Engineer: The target is an HTH asnC-type domain-containing protein from Candidatus Lokiarchaeota, possibly one domain of it: MSTITKLDDIDKAIINMLQKDPSITHSQIAKKLDRSQPAIGARIKKLNENGILATQIGVDFSNPDVNSVLNLVKVELTTSNPEDVFALSKVCPYIINALKTSGEYNVLMFMACSSLKRLDTILDRHFRNKEYVRKIQMDLITSYAHPFILPVDFMSENFENPDDPCKITTCPYCETLLSKEKDKK

The starting nanobody, numbered sequentially along its chain, is: QVQLQESGGGVVGPGGSLRLACAFSGRTSNIISVAWFRQTPGEERDFVAAIFWSGGLASYGDFVEGRFTITRDNAKNTVNLQMNFLKPEDTADYYCAALVELRYKDFALYWGQGTQVTVSS

The two are predicted to dock like this:
């Protein structure tokens, strides 16, 4: 009956220890929980295999030395289906993540670029004056209660044009991007 | 890995219509979008149209001027390009391509072999 989605107290303790110290060893966890190292290793392996325990290296946006402006962008799509915005978020490096939400705005995105002006160009390209977007709101995130760690693609932003950050060959809506395909055929 | 096969090319008179199809086999779960390009010998490829695999939102090259429509047919596992009001300058080899996510932010384009469209006066 028990499934891998039901976390017991030992699983929860392991996850808490790893969150506090990501470099903690299985031996150290086993000692603290008064368990065998193989038993702890088996639990961690299972948590990784079922995807409950996951890691992603990111950048701490609460650090003022990060030269990237993080924004909360809310969109009301004319349909309740966010699938194309989710697909766009996979290819657009300026959309870090996109979420379907239950409110009047039905999609929420974390977006970042080197400046608000350049981010605004991205919004114009993808969301403003589009038949599939009823309304859009962008909120600049100005302070953080805790470290806010998100992945960022630093290699895609184009600085040759001061007003337009896009030079990305992976954006499906950019005709220039698609026409500059990789040379493989 | 995904595999693509175009069909539907041929010869048509000016003002005529053709319907191209791009059929997909193999792994399709990681396709992000599908696009059509065209190319005449000695020239760079021109972007014709693209469609998101998931929800079907489409975009078109400027020269299309409302004459072409890209659609996805989930039942047949194809992406189709309906071409109306064809002009001699639309004569080209037409290629479909799939943009695929291999892993986090690591993309590849996979190409079909092409289908010839000839618009003759």

Analyst: All structures and binding outcomes here are computed, not measured.

Engineer: What does Y104W do in the binder's CDR3?

Analyst: It is expected to help, and this variant becomes the baseline. Tyrosine rests only on target P151, while tryptophan also covers V152 and D153. The broader ring probably suits this stretch of loop.

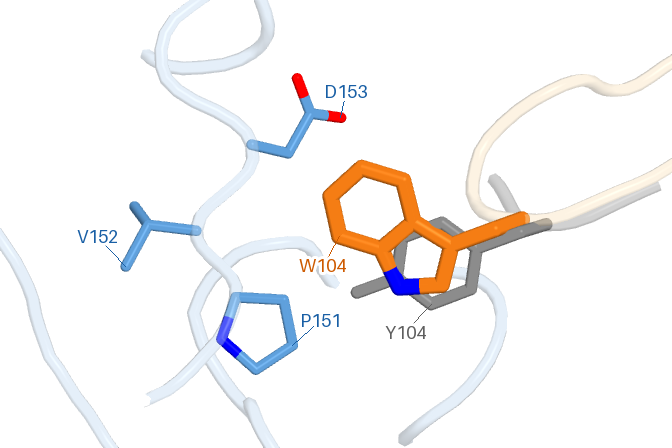
Y104W beside target P151, V152 and D153, with the old side chain gray, the new one orange and target residues blue. These views use one predicted model apiece and draw its polar contacts as dashes; the description keeps to bonds found in a majority of the models.

Engineer: And F107Y, in the same loop?

Analyst: Predicted binding is about the same, so F107 stays. Tyrosine keeps the packing on target K90 and V91, reaches T170 and hydrogen-bonds to the K90 backbone. Binder G55 loses its bond to target D84, which may offset those gains.

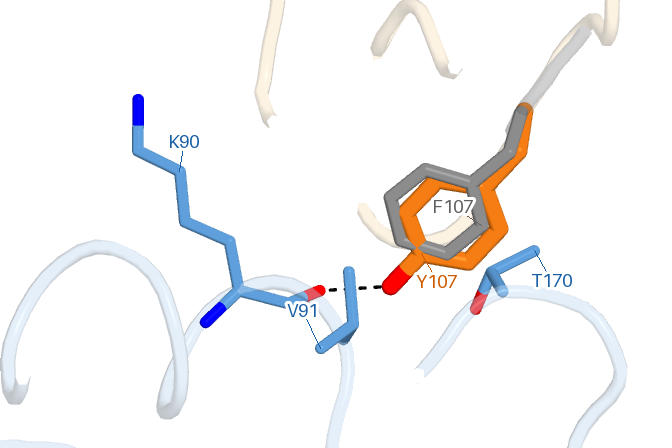
F107Y with target K90, V91 and T170.

Engineer: What about A58I in CDR2?

Analyst: That is expected to hurt, so we keep alanine. Neither side chain touches the target steadily, and although the pose shifts, the contacts don't explain the loss.

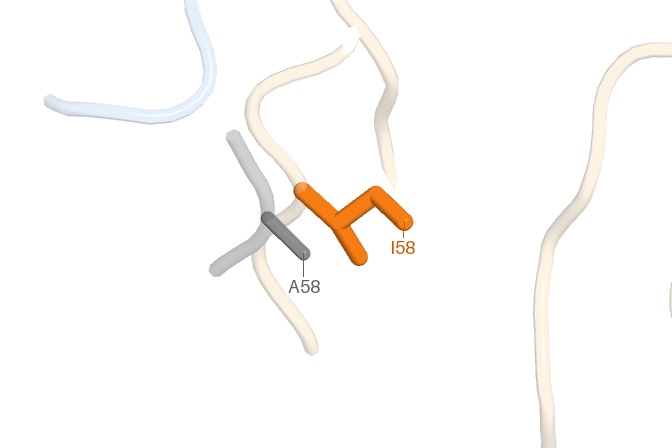
A58I, with no target residue near enough to draw.

Engineer: How does K105H in CDR3 compare?

Analyst: It is expected to make little difference, and the baseline stands. Lysine hydrogen-bonds to the backbone of target S89 and K90 and touches D153. Histidine gives up those bonds for one to D153 and packing on P93, apparently an even trade.

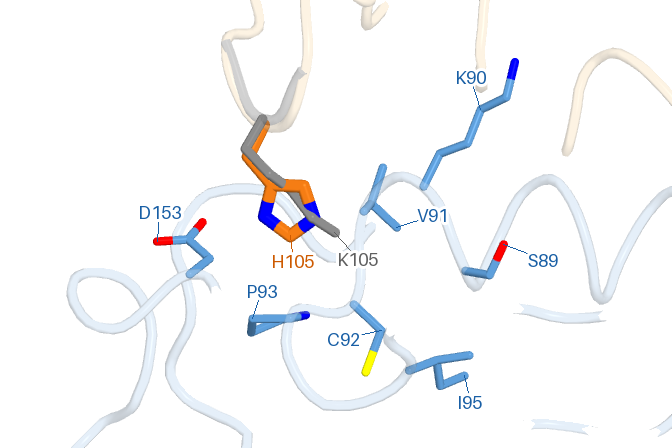
K105H with target S89, K90, P93 and D153.

Engineer: Suppose we combine F52Y and G55N in CDR2 with F107M.

Analyst: That variant is predicted to bind far more weakly and is dropped. In the baseline, F52 lies against target D84, A87 and L88, G55 bonds to D84, and F107 covers K90 and V91. The variant cannot be placed reliably on the target, so I can't single out a cause.

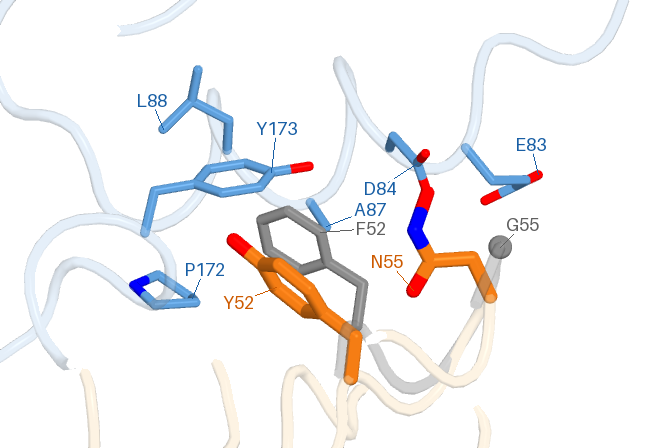
F52Y and G55N near target D84, A87 and L88.

Engineer: What about G55A, G56D and S59R, all in CDR2?

Analyst: Together they are expected to hurt, so none is kept. Binder positions 55, 56 and 57 all lose their backbone hydrogen bonds to target D84. The new alanine touches target E83 and D84, but the aspartate and arginine make only glancing contact. An acid beside D84 may be unwelcome, though the edits aren't separated.

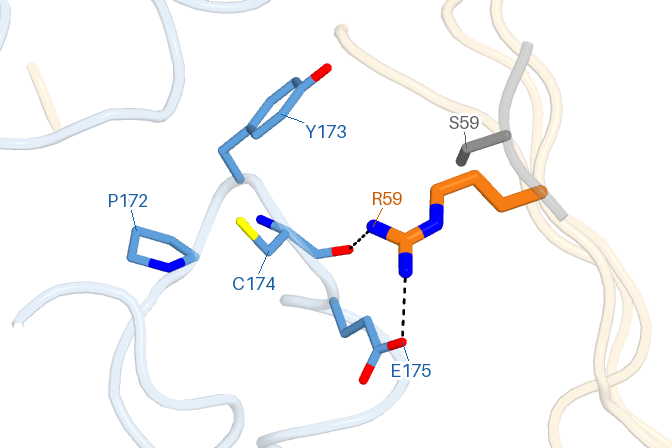
S59R near target C174 and E175.

Engineer: Back in CDR3, what does K105R do?

Analyst: This variant is predicted to bind more tightly and becomes the baseline. Arginine hydrogen-bonds to the backbone of target K90 and V91, packs on P93 and forms a salt bridge with D153. Its broad guanidinium group seems to serve both the backbone and the acid, whereas lysine and histidine each bond to just one.

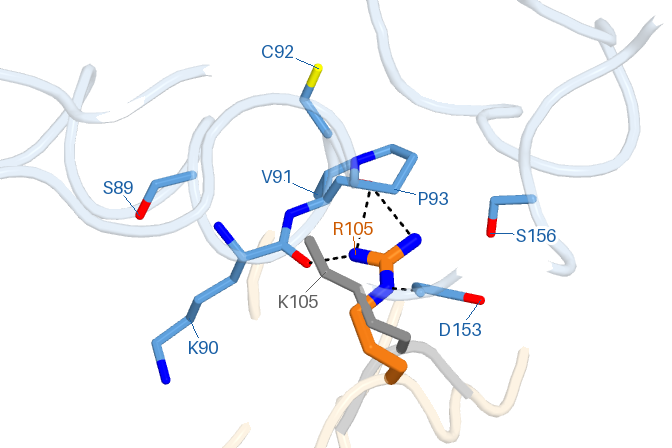
K105R with target K90, V91, P93 and D153.

Engineer: How does G55E fare on its own?

Analyst: It is expected to hurt, and glycine stays. In this baseline, G55 only grazes target E83 and D84. Glutamate adds a hydrogen bond to target N81 and a backbone bond to D84, but binder I32 comes off target K90. More local contact need not improve the whole fit.

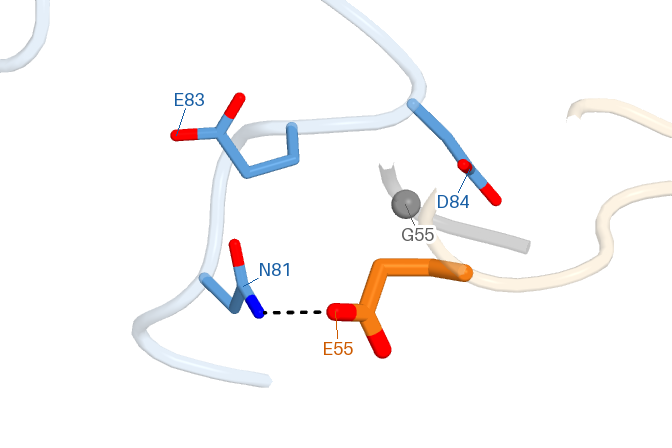
G55E with target N81, E83 and D84.

Engineer: And S33T in CDR1, with G55P and S59Y?

Analyst: Predicted binding is much weaker, so the baseline holds. Threonine, like serine, hardly meets the target. Proline packs on target E83 and D84, and tyrosine reaches P172, but binder F52 and G56 lose their hold on D84. Proline may distort the loop, although three simultaneous edits leave that uncertain.

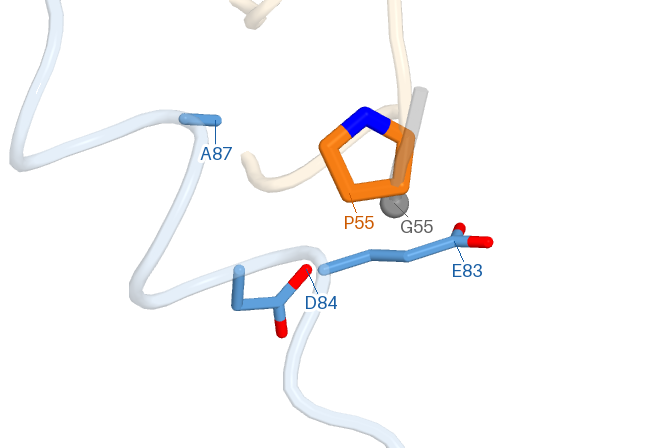
G55P with target E83, D84 and A87.

Engineer: What happens with L99S, E101R and R105N in CDR3?

Analyst: They are expected to hurt badly and are discarded. No reliable pose emerges. Binder L99 only brushes target V91, but E101 and R105 form salt bridges with target K90 and D153. Reversing one charge and removing the other plausibly breaks that pairing.

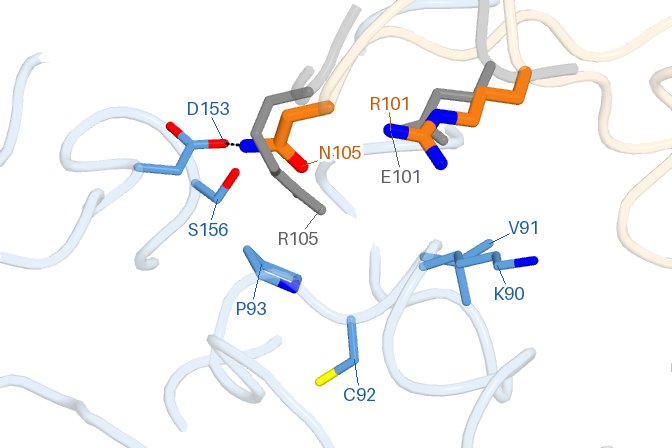
R105N and E101R near target K90, V91 and D153.

Engineer: What about a positive charge in CDR2, with G55K?

Analyst: It is predicted to bind more weakly, so glycine remains. Lysine turns a light touch into packing on target N81 and E83 and a backbone bond to D84, with no salt bridge. Since both charges lose here, I infer that glycine's small size or backbone freedom matters.

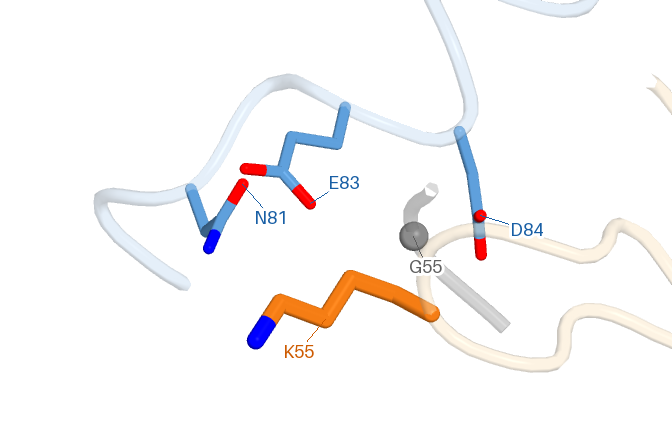
G55K with target N81, E83 and D84.

Engineer: And F52S?

Analyst: That is expected to hurt, and F52 is retained. Serine hydrogen-bonds to target D84 but gives up the ring's packing on D84, A87 and L88. Binder G56 and L57 also lose their bonds to D84, and E101 its salt bridge. The ring probably seats the binder against this helix.

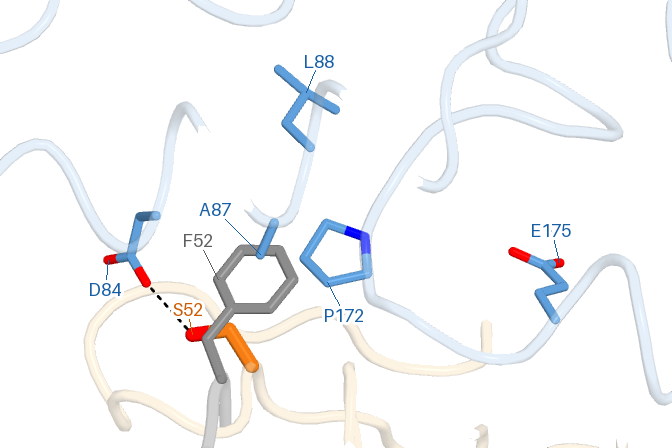
F52S with target D84, A87 and L88.

Engineer: Does L99R change anything?

Analyst: Predicted binding is essentially level, so leucine stays. Arginine packs on target V91, which leucine only skims, and reaches L178. The extra contact brings no clear benefit.

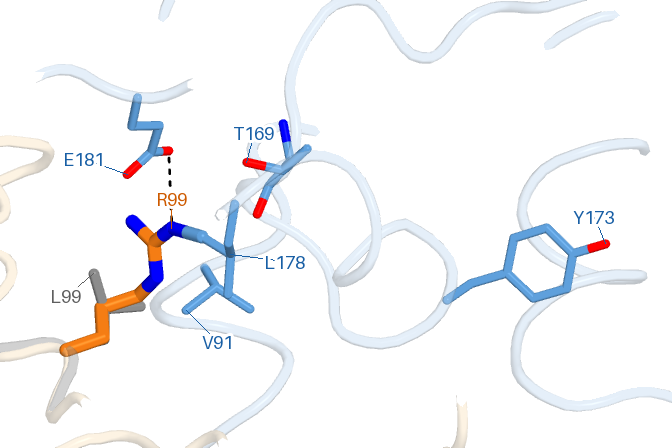
L99R with target V91 and L178.

Engineer: How about A35S in CDR1, with S54N and S59F?

Analyst: This combination is expected to help, and all three edits enter the baseline. Position 35 has no steady contact either way, and N54 touches target E83 as serine does. F59 newly packs on target P172 and Y173, while binder A50 gains P172 and L99 gains T170. An aromatic ring suits proline and tyrosine surfaces, but no variant isolates its contribution.

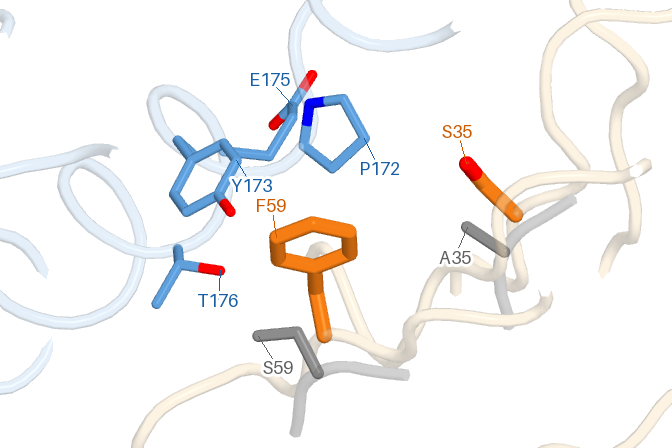
S59F and A35S with target P172, Y173, E175 and T176.

Engineer: What do I32P in CDR1, L57P and F107M do together?

Analyst: The variant is predicted to bind far more weakly and is set aside. P32 keeps target K90 and V91 but loses A87, and M107 has only a faint hold on K90. P57 loses leucine's packing on target D84 and Y132 and its backbone bond to D84. Proline has no amide hydrogen to donate, which may account for part of the loss.

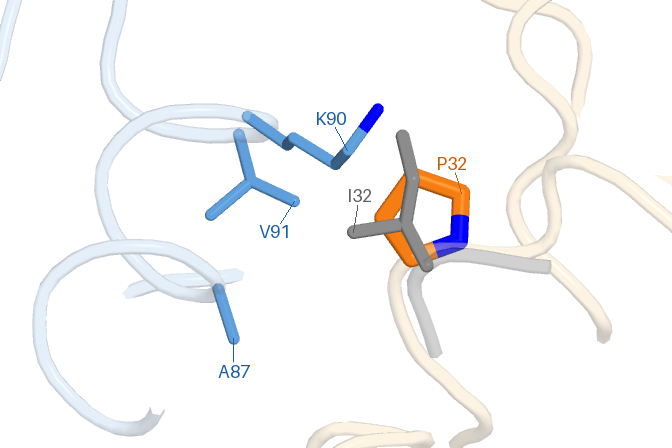
I32P with target A87, K90 and V91.

Engineer: And G56L alone?

Analyst: It is expected to hurt, so G56 stays. Leucine keeps the backbone bond to target D84 and adds packing on T79, D84 and Y132. However, the pose shifts, with binder I32 leaving target K90 and F47 leaving E175. A side chain here may disturb the fit elsewhere.

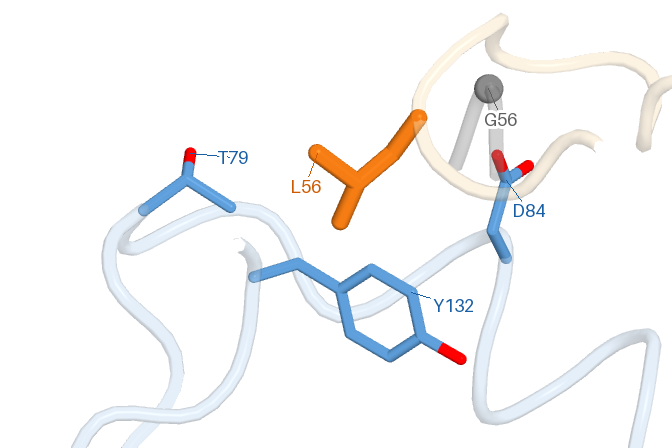
G56L with target T79, D84 and Y132, the old binder overlaid on the new pose.

Engineer: What about N54F?

Analyst: Predicted binding hardly moves, and we keep N54. Both side chains rest on target E83, and the ring finds no new partner, suggesting a tolerant position.

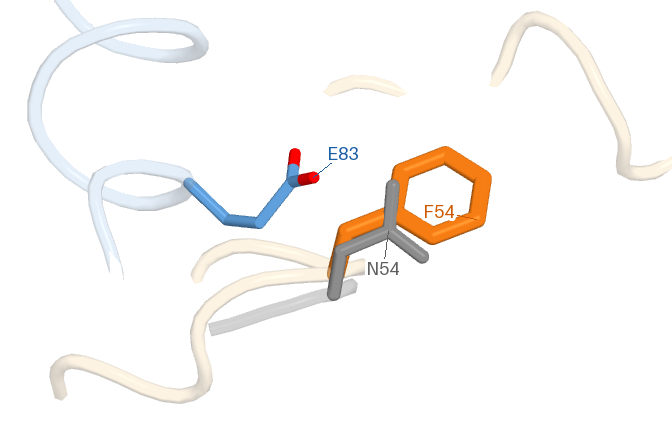
N54F beside target E83.

Engineer: And F52P?

Analyst: That is expected to hurt severely, so the baseline is unchanged. Phenylalanine packs on target D84, A87, L88 and P172, while proline only grazes D84, A87 and Y173. Binder E101 loses its salt bridge too. As with serine, a small residue seems unable to replace the ring.

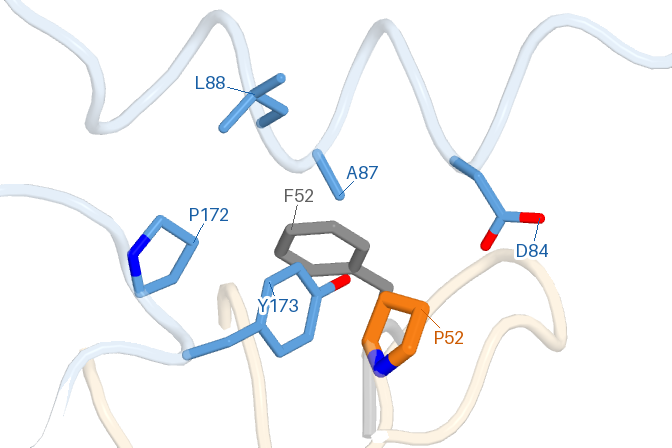
F52P with target D84, A87, L88, P172 and Y173.

Engineer: Which design is best overall?

Analyst: The one carrying A35S, S54N, S59F, Y104W and K105R. It is predicted to bind far more tightly than the start, with a confidently modelled interface: QVQLQESGGGVVGPGGSLRLACAFSGRTSNIISVSWFRQTPGEERDFVAAIFWNGGLAFYGDFVEGRFTITRDNAKNTVNLQMNFLKPEDTADYYCAALVELRWRDFALYWGQGTQVTVSS

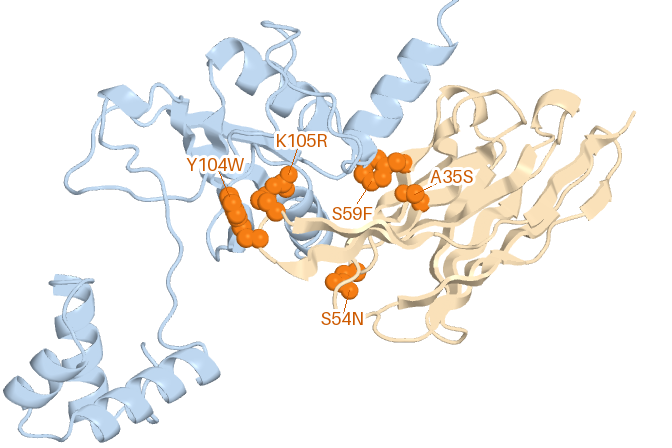
The final complex, target pale blue and binder pale orange, with side chains that differ from the start as orange spheres.

Engineer: So what does this target want from a binder?

Analyst: In CDR3, the predictions favor tryptophan at 104 across target P151 to D153, and arginine at 105 linking D153 with the backbone of K90 and V91. The acidic E101 pairs with target K90, where binder I32 and F107 also pack.

In CDR2, they favor phenylalanine at 52 against target A87 and L88, glycines at 55 and 56, and backbone bonds from G56 and L57 to target D84. F59 on target P172 and Y173 belongs to the favored combination, though its own share is unknown.

They argue against shrinking F52, replacing either glycine or placing isoleucine at 58, and, less certainly, against prolines in these loops or disrupting the CDR3 salt bridges. The single edits N54F, L99R and F107Y offer no clear predicted gain.